# Fitting a minibinder to an Aspergillus CBM-cenC domain-containing protein

How can a small protein cover a surface that mixes oily, polar and charged groups? The site on this target, a CBM-cenC domain-containing protein from Aspergillus, spreads aromatic and aliphatic side chains among hydroxyls and carboxylates, across strands and loops. Burying hydrocarbon is generally favorable, but a polar group stripped of water needs a new partner.

Target sequence: MSCVLTQNPGFEAGMTGYYPSENTIAYVATNHEVAYAGNNFLDIAVTSIAPSGTVSQNLVNLDTTTPHNLTLYVRIDQPIPSALQCTVSASVASAPQDPITSDLIWNAGEWLRLTGLFTPSQADDVLDITGECAFHADFPEYTFNHVFIDEVVLSDCDTE

Starting 81-residue minibinder: GVEEAIRRAIEIGKEYIARVADRAVVQVRLGPADDPAVSLPADPADIDLSAVDDEDVEVDEVQPVVADGYLYLIVHLRRKQ

Modelled complex:
């Protein structure tokens, strides 16, 4: 394994290489007891008024003939009422409706590994990581959550 | 009122900051937007934070938002020092 294409995959350099979308509240938190690896992780804050946040990284020099593997670790801070959900998805901007990986996150306090394969359609693209939680008036005390991301690794390495 | 809502946000955010990170974003509800007992300054910067000072956390920003007939505060907190 030698071909990690993502910058700063573990957020150990803070937000370097990453940028939030216009209405996203996101920052890098430092807590080695919470982080999946190292000391840092991305914290996407979601609320009932702004229930979705996206953090992105520019990808360059992708090989359009080679499958790429994306792996990331995701976690939520607070338990979710049983009728509701949080979701993390990762996609490239050239194919926004065809996520590389997407899953429900329902276990607060545990890291879940998400993984997916894709073959790039273009050499330069944007990796978008979106965290979203559903909120509903039937659960008025549940109005915010946090979606944590760590170890965002994109690799195009062949293995024998 | 606003003071009580910010105190609730501080209590919630202190738990998060003690456990997870040096910052927190907390949303709290004040009440129905058309309730005359619920009042805010016209400019969010005019919200008086001196009455809600806390020894462990700092209130960086308070964003009032009206949604679905209710008034909310989105409160940004940070660990002091």
């Amino acid at each position: 394994m030698s071909c990690v294409l993502t910058q700063n995959p573990g957020f150990e350099a803070g937000m370097t290489g990453y940028y939030p979308s216009e209405n996203t509240i996101a920052y890098v938190a430092t807590n080695h007891e919470v982080a999946y690896a190292g000391n840092n992780f991305l914290d996407i804050a979601v609320t009932s008024i702004a229930p979705s946040g996206t953090v992105s990284q520019n990808l360059v020099n992708l090989d359009t003939t080679t499958p790429h593997n994306l792996t990331l670790y995701v976690r939520i801070d607070q338990p979710i009422p049983s009728a509701l959900q949080c979701t993390v998805s990762a996609s490239v901007a050239s194919a926004p409706q065809d996520p590389i990986t997407s899953d429900l996150i329902w276990n607060a306090g545990e890291w879940l590994r998400l993984t997916g394969l894709f073959t790039p359609s273009q050499a330069d693209d944007v990796l978008d990581i979106t965290g979203e939680c559903a909120f509903h008036a039937d659960f008025p005390e549940y109005t915010f959550n946090h979606v944590f991301i760590d170890e965002v690794v994109l690799s195009d390495c062949d293995t024998e | 009122g606003v003071e009580e809502a910010i105190r609730r946000a501080i209590e919630i955010g202190k738990e998060y900051i003690a456990r997870v990170a040096d910052r927190a974003v907390v949303q709290v509800r004040l009440g129905p937007a058309d309730d005359p007992a619920v009042s805010l300054p016209a400019d969010p910067a005019d919200i008086d934070l001196s009455a809600v000072d806390d020894e462990d956390v700092e209130v960086d920003e308070v964003q009032p938002v009206v949604a679905d007939g209710y008034l909310y505060l989105i409160v940004h907190l940070r660990r002091k020092q």

All structures and binding outcomes described here are computed predictions, and none comes from an experiment.

In the starting design, the binder's first helix presents I12, Y16, R19 and V20 to the target. Its first strand contributes R23, V25, V26 and Q27, its second V65, and its third Y72 and H76. Substitutions always refer to the binder, and target residues are marked as such. Each candidate is built on and compared with the running best, initially the starting design.

## V25K

Predicted affinity decreases sharply with V25K. The original valine, on the first strand, rests against target I25 and A45. Lysine brings a long, charged side chain to this nonpolar patch, a likely mismatch, and the calculation finds no reliable binding arrangement.

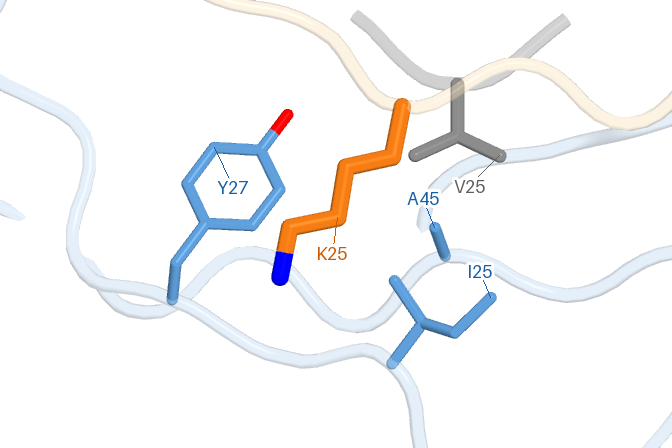
V25K beside target I25, Y27 and A45, with the old side chain gray, the new one orange and target residues blue. These views use one predicted model apiece and draw its polar contacts as dashes; the text counts only contacts that most of the models share.

## V25E

V25E is also strongly disfavored by the calculation. Where valine meets target I25 and A45, glutamate leaves the binder's placement uncertain. Since both charges fare badly, the cost probably lies in burying a charge of either sign.

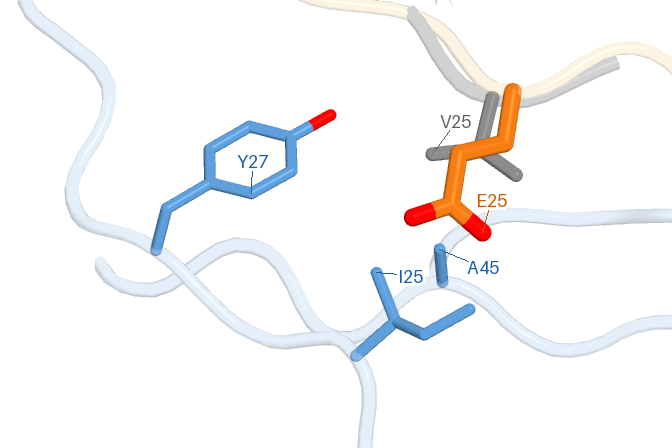
V25E laid onto the earlier design's pose, near target I25, Y27 and A45.

## Y16R

With Y16R, predicted binding is reduced. The helix tyrosine hydrogen-bonds to target D43 and H146 and lies against target D77, H146 and F148. Arginine might seem suited to the nearby aspartates, yet no dependable complex emerges, suggesting that charge cannot replace the ring's fit.

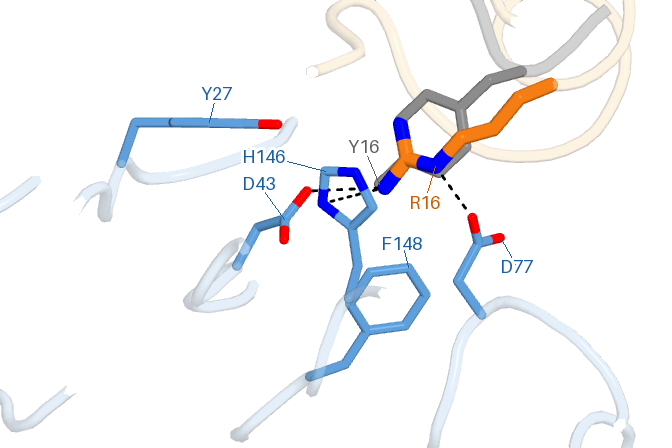
Y16R among target Y27, D43, D77, H146 and F148.

## Y16I

Y16I likewise decreases predicted affinity, and the docking is unresolved. Isoleucine is hydrophobic but has neither a flat ring nor a hydroxyl for target D43 and H146. Tyrosine apparently suits this mixed environment by offering both. The starting design remains the running best.

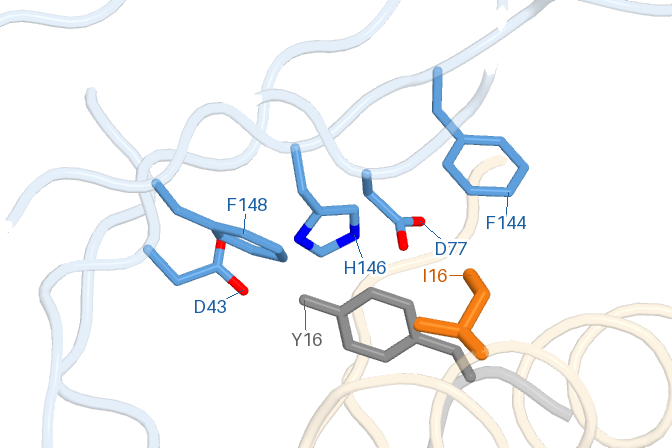
Y16I with target D43, D77, F144, H146 and F148.

## I12L/A67L

Predicted binding is improved by I12L/A67L, which becomes the running best. On the helix, leucine keeps isoleucine's contact with target F144. On the second strand, L67 settles against target I49, which alanine only grazes. Binder V25 also gains a backbone hydrogen bond to target H146, while binder Q27 leaves target I49. Better coverage of that loop isoleucine is a plausible explanation, but neither substitution can be credited alone.

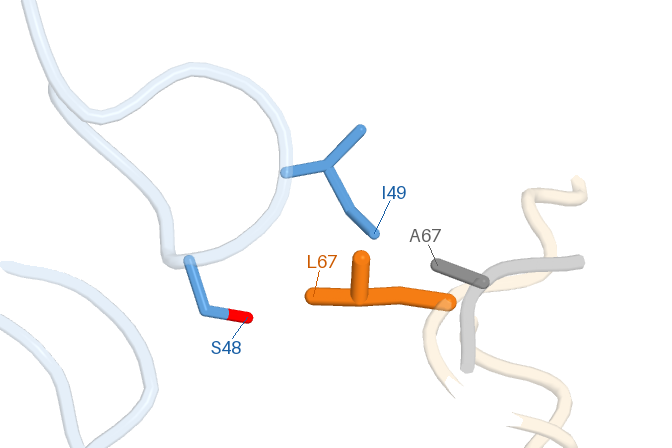
A67L beside target S48 and I49.

## V20T/L67A

The calculation strongly disfavors V20T/L67A. At helix position 20, threonine retains the backbone hydrogen bond to target N31 and the contact with target F148, but loses target F41. The restored A67 still touches target I49, and binder R19 loses its backbone bond to target N31. A hydroxyl beside aromatic rings, the smaller side chain at 67, or both could be responsible.

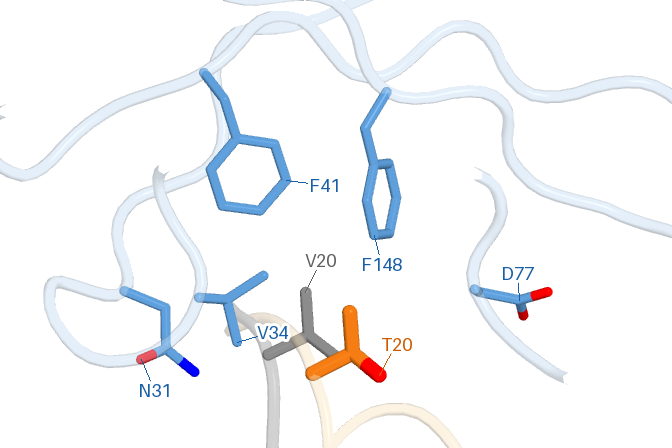
V20T near target N31, V34, F41, D77 and F148.

## I74M

I74M increases predicted affinity and is carried forward. Isoleucine on the third strand scarcely reaches target T47, whereas methionine lies across target I25, T47 and I49. Its longer, flexible chain presumably follows this surface better. Elsewhere, binder R29 gains a hydrogen bond to the backbone of target A137 and a contact with target P140, and binder Y72 meets target T143.

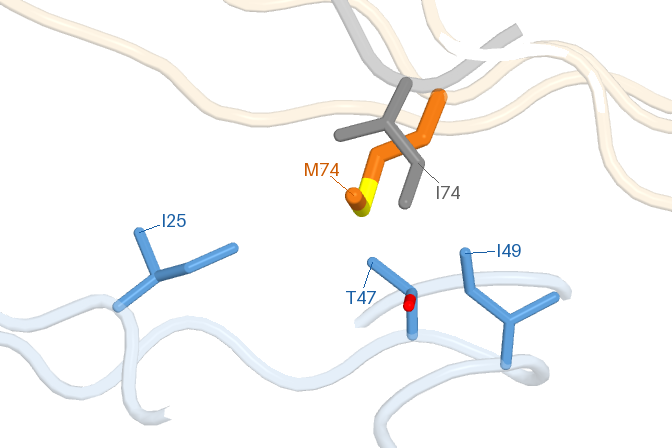
I74M with target I25, T47 and I49.

## V25E on the I12L/A67L/I74M background

In this background too, V25E greatly reduces predicted binding. Valine now combines its contacts to target I25 and A45 with a backbone hydrogen bond to target H146, while glutamate gives no trustworthy complex. The gains elsewhere apparently cannot offset a carboxylate here.

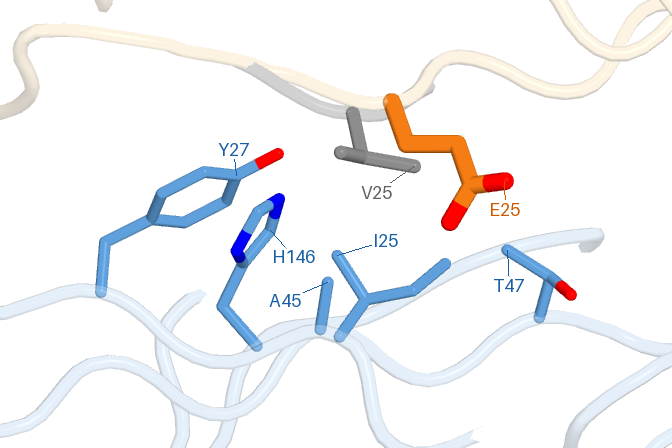
V25E laid onto the earlier design's pose, with target I25, Y27, A45, T47 and H146.

## V25F

Predicted affinity falls steeply with V25F. Phenylalanine preserves valine's contacts and adds target T47. However, binder Y16 loses its hydrogen bond to target H146, binder R29 its bond to target A137, and binder L67 its contact with target S48. The bulky ring may shift the binder enough to disturb the wider interface.

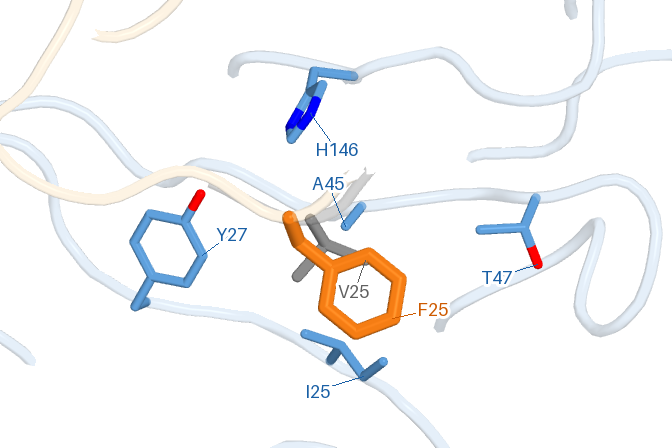
V25F among target I25, Y27, A45, T47 and H146.

## M74N

M74N is heavily disfavored by the calculation. Methionine spans target I25, T47 and I49, but with asparagine the binder has no well-defined position. A short, polar amide probably covers these largely nonpolar groups poorly and is costly to remove from water.

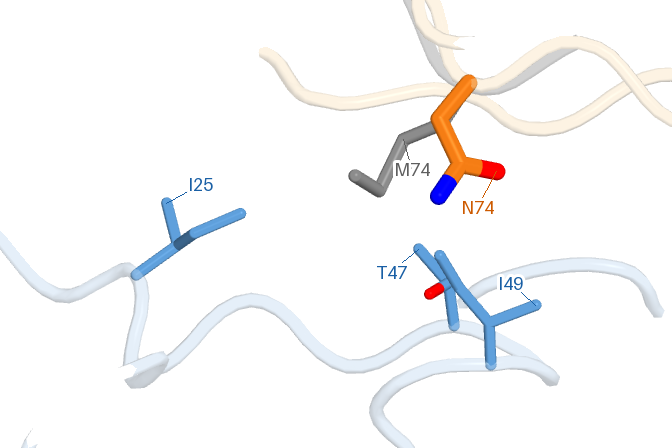
M74N beside target I25, T47 and I49.

## A21L

A21L brings a large decrease in predicted affinity. This loop alanine only brushes target A29, and the leucine variant cannot be placed reliably. Crowding or an altered loop shape is possible, though the contacts do not establish a cause.

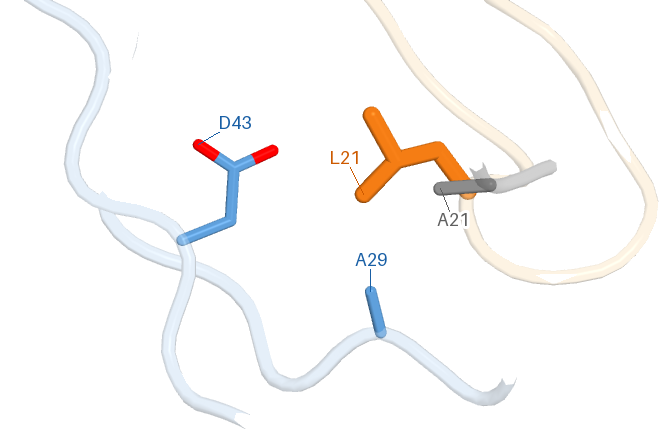
A21L laid onto the earlier design's pose, near target A29 and D43.

## R19N/R29V

Predicted binding is much reduced with R19N/R29V. On the helix, R19 forms a salt bridge with target D77 and a backbone hydrogen bond to target N31. On the first strand, R29 bonds to the backbone of target A137 and leans on target P140. Neither replacement has arginine's reach or charge, and no convincing complex results. Their separate costs are unknown.

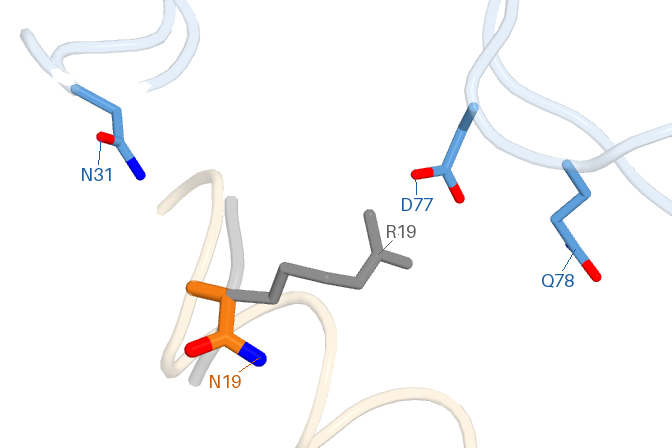
R19N with target N31, D77 and Q78.

## Y70L/M74Y

The third-strand pair Y70L/M74Y is strongly disfavored. Y70 touches target A137, whereas leucine finds no lasting partner. Y74 still meets target I25 and I49 and hydrogen-bonds to target T47. Yet binder V25 loses target A45 and its backbone bond to target H146, and binder V26 loses target F144. Either substitution might be unseating the first strand.

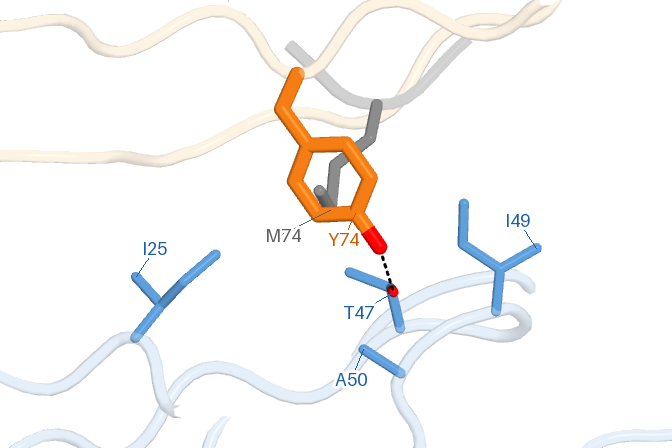
M74Y near target I25, T47, I49 and A50.

## V25A

With V25A, predicted affinity decreases greatly. The backbone hydrogen bond to target H146 survives, but alanine no longer reaches target I25 or A45. Taken with the lysine, glutamate and phenylalanine candidates, this suggests that position 25 needs an uncharged side chain close to valine in size.

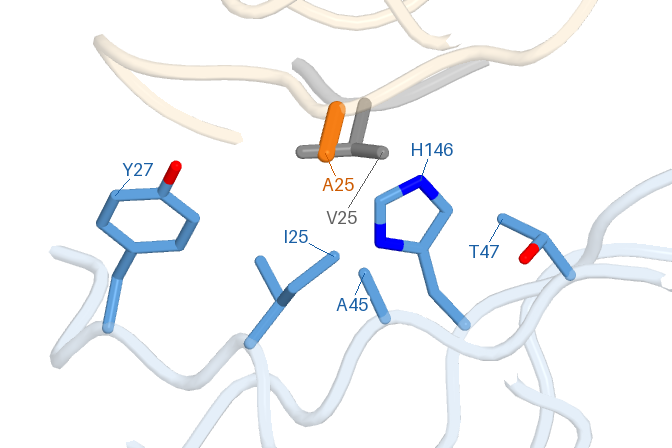
V25A with target I25, Y27, A45, T47 and H146.

## V65A

Predicted binding is greatly improved by V65A, which joins the running best. Both valine and alanine touch target I49 from the second strand. Binder Q27 gains a hydrogen bond to the backbone of target T143, and target I49 now meets binder Y72 while losing binder M74. A smaller side chain may let the sheet settle more comfortably against the target loops, although these modest shifts do not fully explain so large a gain.

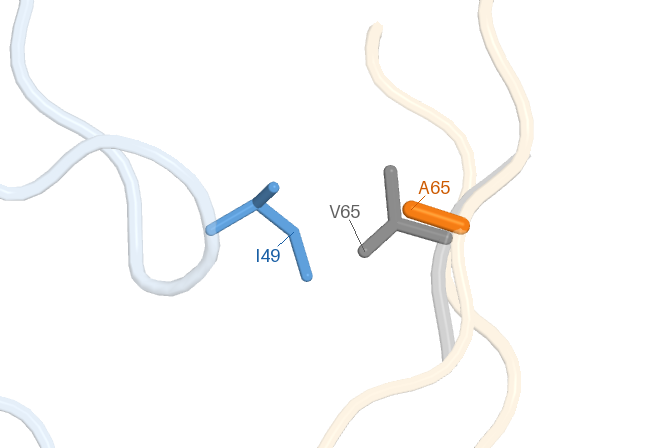
V65A beside target I49.

## R29M

R29M reduces predicted binding. Methionine cannot reproduce arginine's hydrogen bond to the backbone of target A137 and only skims target P140. Binder Q27 also loses its new bond to the backbone of target T143. A hydrogen bond appears between binder H76 and target Y27 but seemingly does not compensate, so R29 stays.

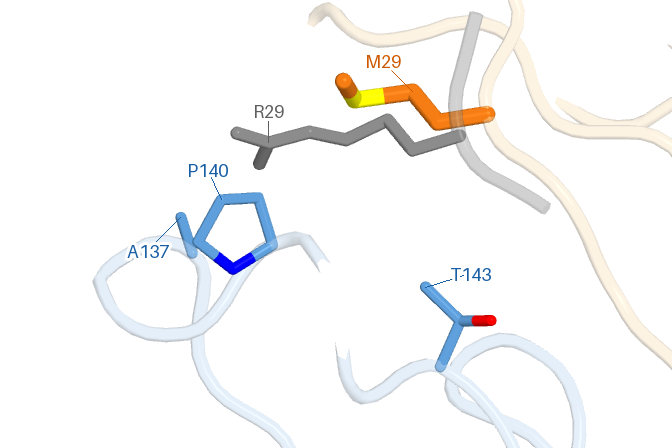
R29M near target A137, P140 and T143.

## The resulting design

The best design overall carries I12L/V65A/A67L/I74M, and its predicted binding is much improved over the start, with a confidently modelled interface.

Final sequence: GVEEAIRRAIELGKEYIARVADRAVVQVRLGPADDPAVSLPADPADIDLSAVDDEDVEVDEVQPAVLDGYLYLMVHLRRKQ

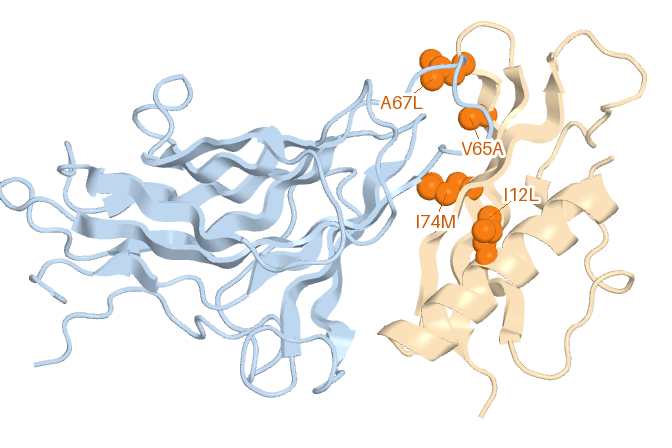
The whole final complex, with the target pale blue, the binder pale orange and side chains that differ from the start as orange spheres.

## What this target wants from a binder

The predictions favor a compact nonpolar side chain, valine, at binder position 25 against target A45, and tyrosine at 16, where a ring and hydroxyl match target D43, H146 and F148. They favor arginine at 29 as a long hydrogen-bond donor to the backbone of target A137. Binder R19, V20 and Y70 also appear worth keeping, though each is changed only as part of a pair.

Around target I25, T47 and I49, the calculation prefers nonpolar side chains of well-matched size: flexible methionine at 74, small alanine at 65 and, less certainly, leucine at 67. Nearby, binder Q27 supplies modelled hydrogen bonds to target T47, S48 and T143.

The changes to avoid, according to the predictions, are charge or a marked size change at 25, loss of the tyrosine at 16, a short polar group at 74, a purely nonpolar side chain at 29, and leucine's bulk at loop position 21. An added local contact appears useful only when the rest of the interface stays in place.